The target is a helix-turn-helix protein from Microbacteriaceae.

Target sequence: MSLFPSENPAIYAEEAAMVDAGEVIASALEASGLSKSELAAKLNVSKSEITARLEGERNITVRKLAATLHAMGFSLGLNATEPMPDPHRQAYMSWTS

Starting minibinder: SRRRERIEKLKEEIQVLKEKAKELRELIKNGGASDEEIRAMFRELRVQARILPRALKEAREDPEEDEEVDEEDEEDLDNLEEEVKKLIRSLYQ

In silico complex, binder last:
């Protein structure tokens, strides 16, 4: 791993995916109106496990991500896009270089 | 040493992210950005913050052959690891 994390796009992509999976769950949870405790009960897991999924702490499997979203009334959608410049990421990259 | 240089670089990166998080909280308090902009900024901070544990693990597990584990380096890495955990947690409120 590079000593300059902002200069390793593969590692950035990996960690971004971890954060984004948690954000998809958080968005679905907000829209569903369920509490973390209610979601945990539906999935038969602990509330702390739900928190870990929300905060990107788990390298969640696709099956678990799909099951988590389904419990809240959502289907998992997947797409791959070519990398595009992100204004906030470009500002960060410029500042850290 | 190569390991010491990595530790000092990590200290700098952690301080940079702490300052960015502080600036983002001030921006939110002052109402200077849309909800979409705020969400995108938090996403970037969370991603960058998650890279730090990987970099700390690499610094601790560096396979440099002739270098013994230095107690000062281990203490610094332990302190940095705790700082990063607190930083990450703070980005989720």
């Amino acid at each position: 791993m590079s000593l300059f994390p902002s200069e390793n796009p593969a590692i950035y992509a990996e960690e971004a995916a971890m954060v984004d999976a948690g954000e998809v769950i958080a968005s679905a949870l907000e829209a569903s109106g369920l509490s973390k405790s209610e979601l945990a009960a539906k999935l038969n897991v602990s509330k702390s496990e739900i928190t870990a999924r929300l905060e990107g702490e788990r390298n969640i499997t696709v099956r678990k991500l799909a099951a988590t979203l389904h419990a809240m009334g959502f289907s998992l959608g997947l797409n791959a896009t070519e990398p595009m410049p992100d204004p906030h990421r470009q500002a960060y990259m410029s500042w850290t270089s | 040493s190569r390991r010491r240089e990595r530790i000092e670089k990590l200290k700098e990166e952690i301080q940079v992210l702490k300052e960015k998080a502080k600036e983002l909280r001030e921006l939110i308090k002052n109402g200077g950005a849309s909800d979409e902009e705020i969400r995108a900024m938090f996403r970037e901070l969370r991603v960058q913050a998650r890279i730090l544990p990987r970099a700390l693990k690499e610094a601790r597990e560096d396979p440099e052959e002739d270098e013994e584990v230095d107690e000062e380096d281990e203490e610094d890495l332990d302190n940095l690891e705790e700082e990063v955990k607190k930083l990450i947690r703070s980005l989720y409120q």

All structures and binding effects described here were computed, not measured.

## Candidate 1: K20L, V47D, R54W

Relative to the starting design, K20L, V47D and R54W made the predicted interaction far weaker, with no reliable pose. The binder's K20 had rested on target Y92 and W95, its V47 on Y12, E15, A16 and V19, and its R54 had formed salt bridges with E14 and E15. Putting aspartate beside target E15 while removing arginine's charge plausibly hurt, though no mutation was isolated.

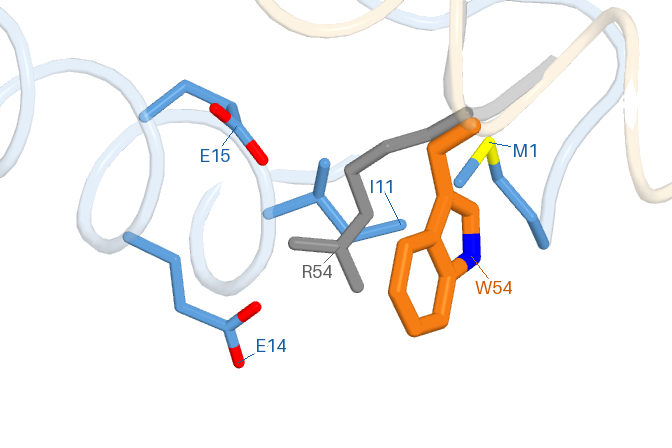
R54W overlaid on the earlier pose near target I11, E14 and E15, with the old side chain gray, the new one orange and target residues blue. These views use one predicted model apiece and draw its polar contacts as dashes; the text follows the consensus of the predictions, so the two can differ.

## Candidate 2: R54Q

Following R54Q alone, the binder was predicted to bind far less tightly and had no convincing pose. Glutamine is polar but neutral, so it could not reproduce arginine's salt bridges with target E14 and E15, a likely reason for the drop.

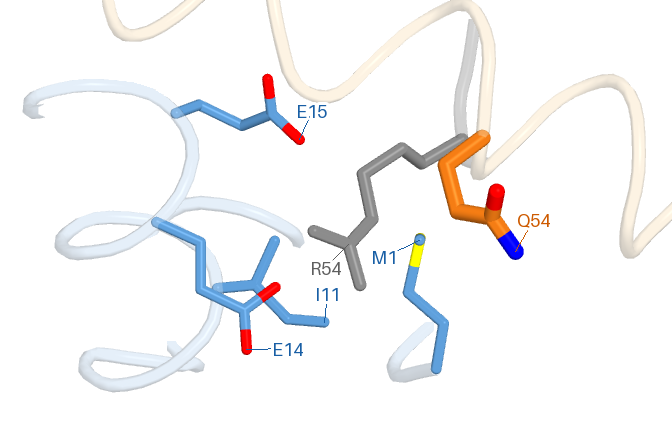
R54Q overlaid on the earlier pose near target I11, E14 and E15.

## Candidate 3: I51T

With I51T in place, the binder fell far below the running best in predicted binding and could not be placed reliably. Isoleucine had packed against target P5, I11, Y12 and E15. Threonine is also branched, but its hydroxyl probably suited this largely nonpolar patch poorly.

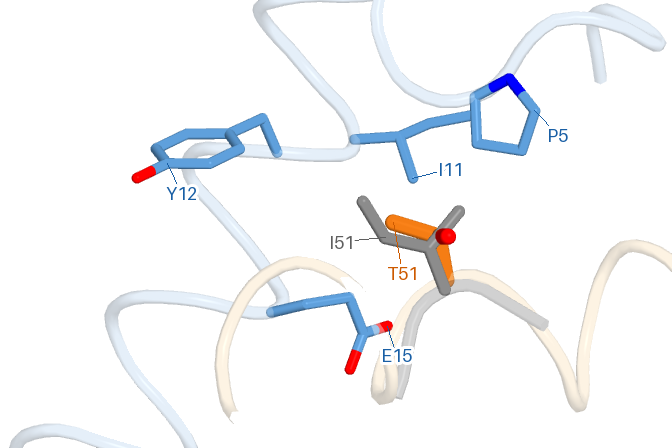
I51T overlaid on the earlier pose near target P5, I11, Y12 and E15.

## Candidate 4: R54E

For R54E, the computed result was far weaker binding, again without a dependable pose. Glutamate would face target E14 and E15, presumably turning attraction into repulsion.

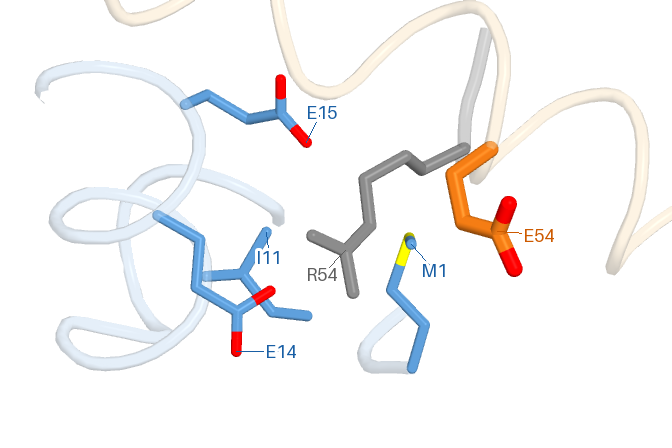
R54E overlaid on the earlier pose near target I11, E14 and E15.

## Candidate 5: K9L, R46L, R50Q

Relative to the running best, K9L, R46L and R50Q made the predicted interaction far weaker and left the pose uncertain. The binder's K9 had touched target L3 and F4, while its R46 and R50 had paired with target E23 and E15, respectively. Stripping positive charge from a face that meets an acidic surface was a plausible cause.

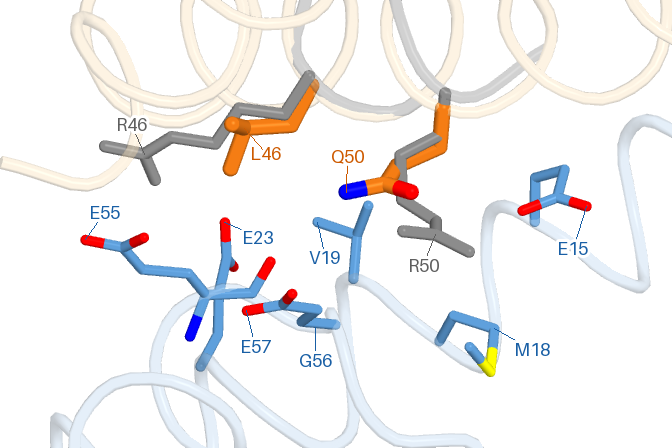
R50Q and R46L overlaid on the earlier pose near target E15, M18, V19 and E23.

## Candidate 6: R6Y, E37N

Following R6Y and E37N, the binder was predicted to bind more tightly, and it became the running best. In the first helix, R6 had only grazed target L3, whereas tyrosine packed against F4, a natural partner for an aromatic ring. Position 37 made no steady contact either way, but shedding its negative charge may also have helped.

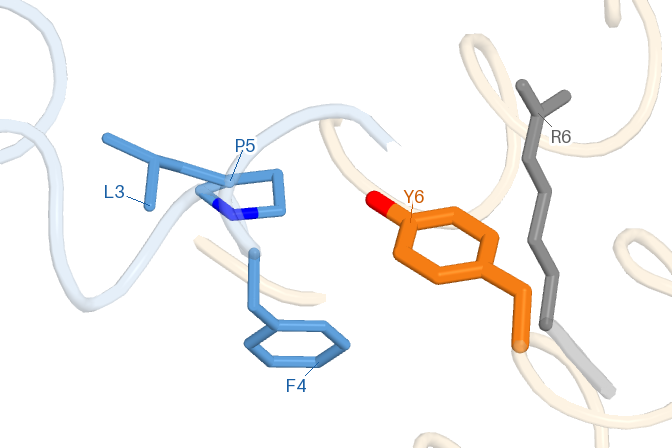
R6Y beside target L3, F4 and P5.

## Candidate 7: V47I

With V47I in place, the binder outperformed the running best in the prediction, and the mutation was kept. Isoleucine, in the second helix, touched the same target residues as valine: Y12, E15, A16 and V19. Its extra carbon probably filled that space better. Elsewhere, binder K20 and A40 regained contact with target W95 and H88, respectively.

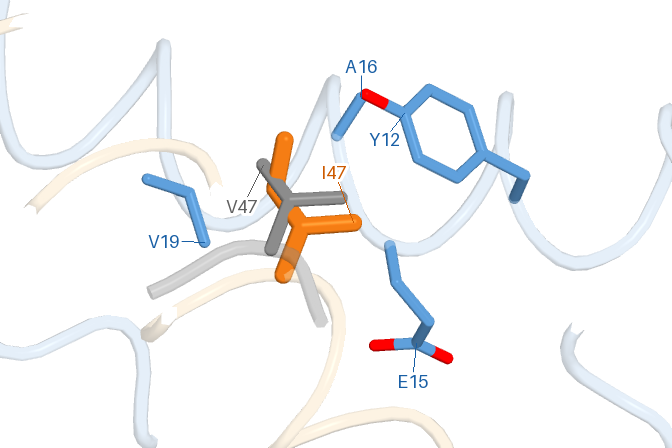
V47I among target Y12, E15, A16 and V19.

## Candidate 8: E13L, R50N, Y92V

For E13L, R50N and Y92V, the computed result was weaker binding. The binder's N50 kept arginine's hydrogen bond to the target G56 backbone but lost the E15 salt bridge and M18 packing. Its position 13 left target F4, and its V92 touched target L54 and E55 without tyrosine's backbone hydrogen bond. Any of these losses could have contributed.

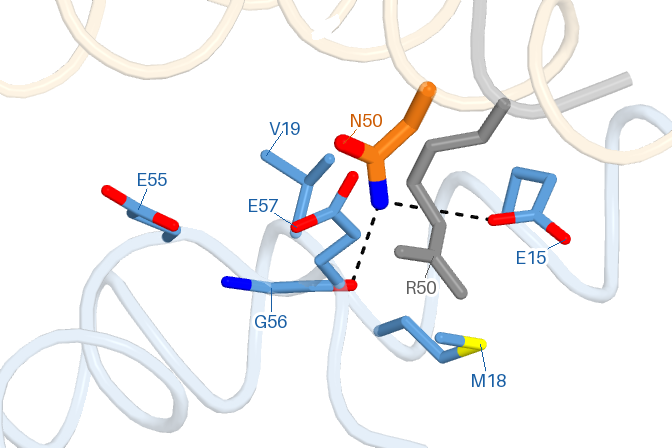
R50N near target E15, M18, V19 and G56.

## Candidate 9: L10M, E23A, R46E

Relative to the running best, L10M, E23A and R46E made the predicted interaction far weaker. Binder position 10 still touched target F4, and binder position 23 remained marginal. The likeliest problem was E46, which kept arginine's packing on target V19 but brought a negative charge close to target E23.

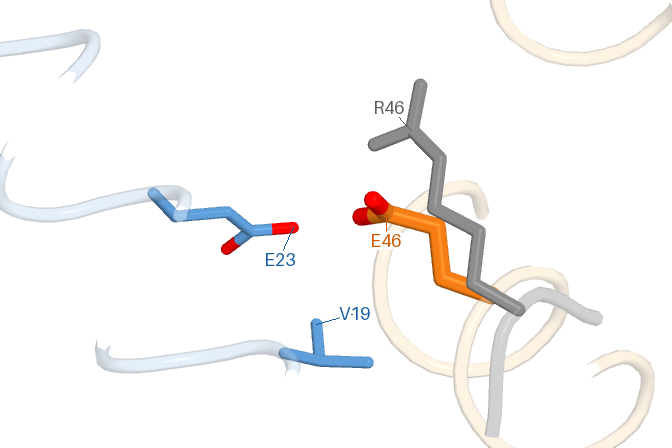
R46E beside target V19 and E23.

## Candidate 10: Y6W, I51A, R54Q

Following Y6W, I51A and R54Q, the binder was predicted to bind far less tightly. Tryptophan lay on target L3 instead of F4, alanine no longer reached target S6, I11 or Y12, and glutamine held no steady contact. Binder R50 also lost its salt bridge to target E15. R54Q had been damaging alone, so it may explain much of this.

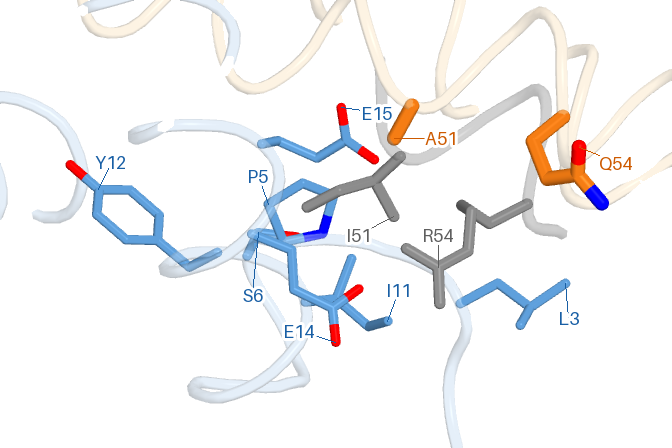
I51A and R54Q near target P5, I11, Y12, E14 and E15.

## Candidate 11: R2E

With R2E in place, the binder roughly matched the running best in predicted binding, and the mutation was not kept. Arginine had only brushed target M1, and glutamate packed against it. Charge seemed to matter little at this edge of the interface.

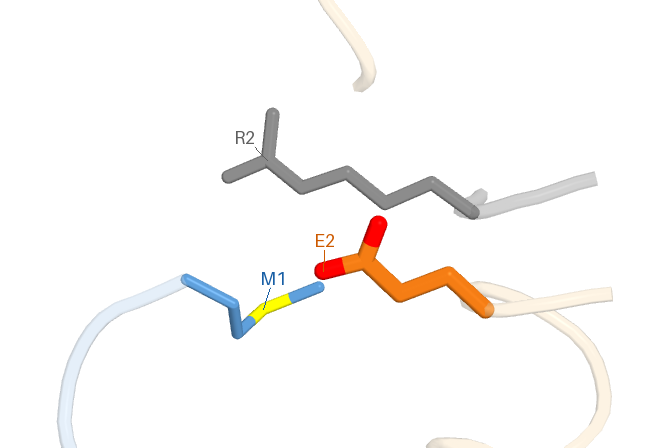
R2E beside target M1.

## Candidate 12: R39L, I47V

For R39L and I47V, the computed result was weaker binding. Leucine gave up the binder's R39 salt bridge with target E23 and found no replacement. Valine kept isoleucine's partners but undid the gain in bulk from candidate 7, so both mutations may have cost something.

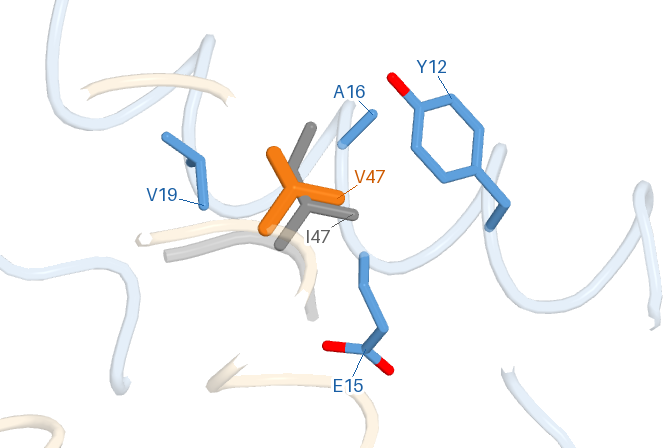
I47V among target Y12, E15, A16 and V19.

## Candidate 13: E13N, I51V, R89K

Relative to the running best, E13N, I51V and R89K made the predicted interaction stronger, and all three were carried forward. Binder position 13 traded packing on target F4 for a hydrogen bond to target Y92 and contact with T96. In the third helix, K89 formed a salt bridge with target E55, where arginine had made no steady contact.

The binder's V51 kept target P5, S6 and E15 but lost I11 and Y12. Valine resembles threonine in size, hinting that polarity was the trouble in candidate 3, although the accompanying mutations could have masked a cost here.

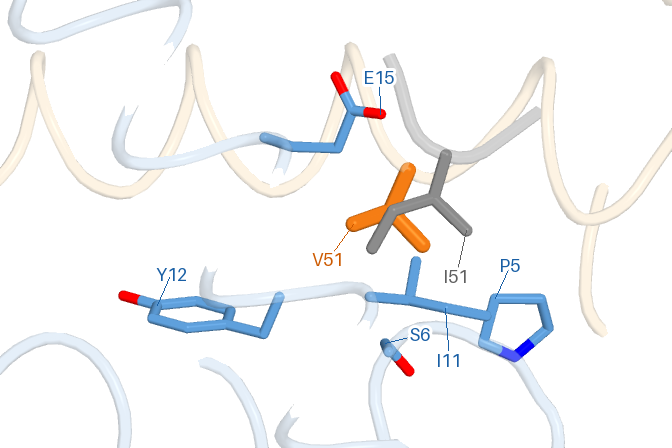
I51V near target P5, S6, I11, Y12 and E15.

## Candidate 14: K9A, R54H

Following K9A and R54H, the binder was predicted to bind less tightly. Alanine still touched target F4 but lost the salt bridge that lysine now made with E7. Histidine packed on target I11 and E15 and hydrogen-bonded to E15, giving up arginine's salt bridges. This candidate could not separate those effects.

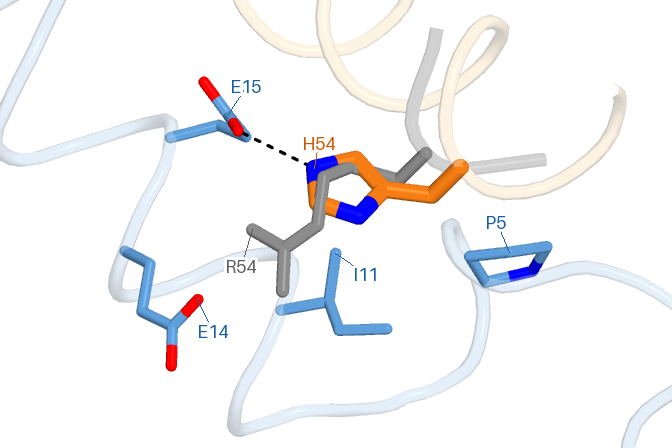
R54H near target P5, I11, E14 and E15.

## Candidate 15: R25K, R54H, E67K

With R25K, R54H and E67K in place, the binder roughly matched the running best in the prediction, and none was kept. Binder positions 25 and 67 made no steady contact before or after. Histidine packed on target P5, I11 and E15 and again hydrogen-bonded to E15.

Salt bridges at position 54 therefore seemed replaceable here, though E67K may have compensated through overall charge. That made K9A the likelier culprit in candidate 14.

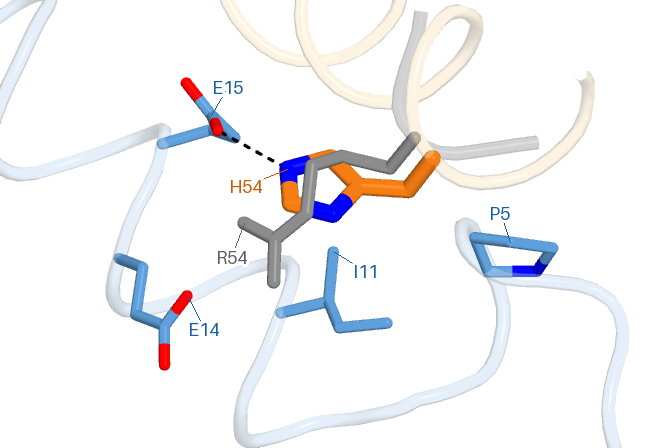
R54H beside target P5, I11, E14 and E15.

## Candidate 16: L10Y, N30T

For L10Y and N30T, the computed result was weaker binding. Tyrosine touched target F4 as leucine had, but binder Y6 lost both F4 and its hydrogen bond to the target L3 backbone. The larger ring may have crowded its neighbor out. Position 30 had no steady contact either way.

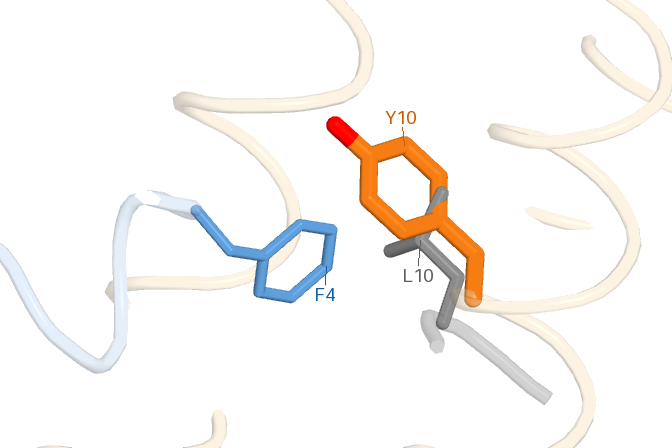
L10Y beside target F4.

## Candidate 17: K9A, N37A

Relative to the running best, K9A and N37A made the predicted interaction weaker. The binder's A9 lost target F4 and E7, and its A37 gave up the hydrogen bond that asparagine now made with target H88. Binder N13 also lost target Y92 and T96. Alanine probably lacked the reach and polar groups these sites favored.

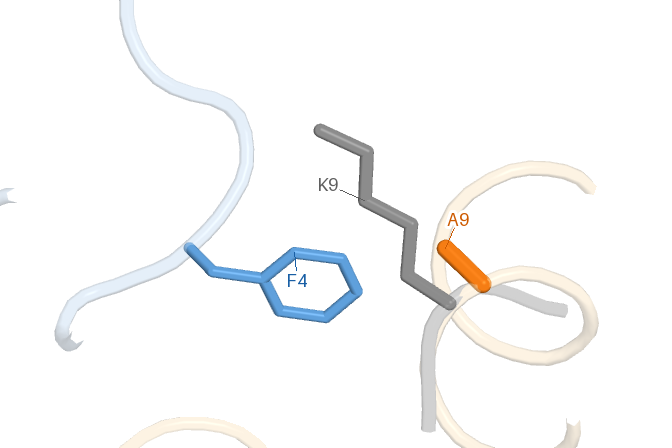
K9A near target F4, with the old binder overlaid on the new pose.

## Candidate 18: R2I, N13D, Q93S

Following R2I, N13D and Q93S, the binder was predicted to bind less tightly. Isoleucine lost contact with target M1, and position 93 had no steady contact either way. Aspartate lost asparagine's hold on target Y92 and T96, only grazing S6. Replacing a neutral amide with a charged group that cannot donate hydrogen bonds may have been responsible.

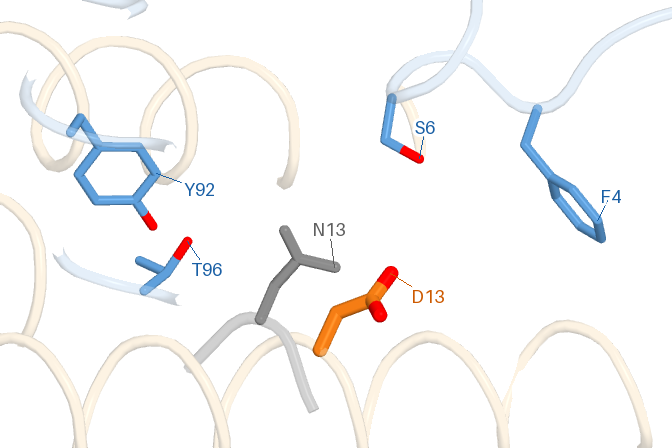
N13D near target F4, S6, Y92 and T96.

## What the predictions favor

Candidate 13 was the best overall. It carried R6Y, E13N, E37N, V47I, I51V and R89K, and its predicted binding was far better than the start's, with a confidently modelled interface.

Final sequence: SRRREYIEKLKENIQVLKEKAKELRELIKNGGASDENIRAMFRELRIQARVLPRALKEAREDPEEDEEVDEEDEEDLDNLEEEVKKLIKSLYQ

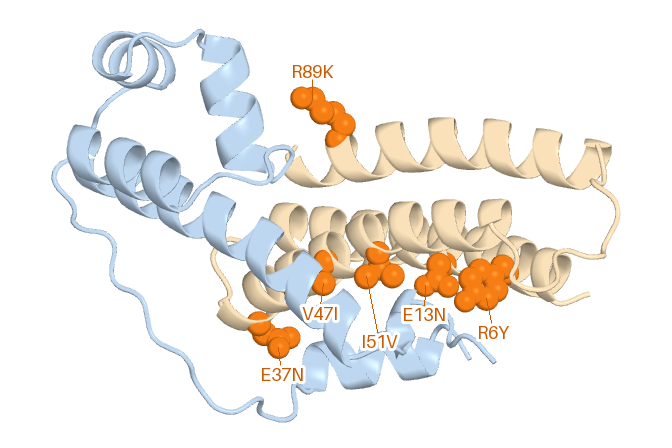
The final complex, with the target pale blue, the binder pale orange and side chains that differ from the start as orange spheres.

On the binder's second helix, the predictions favored branched, nonpolar side chains surrounded by positive charge. Isoleucine suited position 47, against target Y12, A16 and V19, and valine or isoleucine suited position 51, against target P5. Arginines at 43, 50 and 54 paired with target D20, E15 and E14/E15, respectively, with histidine a possible substitute at 54.

On the first helix, the favored set was Y6, K9 and L10 around target F4, with the lysine also reaching E7. Neutral asparagines at binder positions 13 and 37 hydrogen-bonded to target Y92 and H88, and binder K89 paired with target E55. Support for these came from combined mutations, so it was less direct.

The clearest things to avoid were glutamine or glutamate at binder position 54 and threonine at 51. More tentatively, the predictions disfavored acids at 13, 46 and 47, loss of arginine at 39 or 50, alanine at 9 and extra bulk at 10.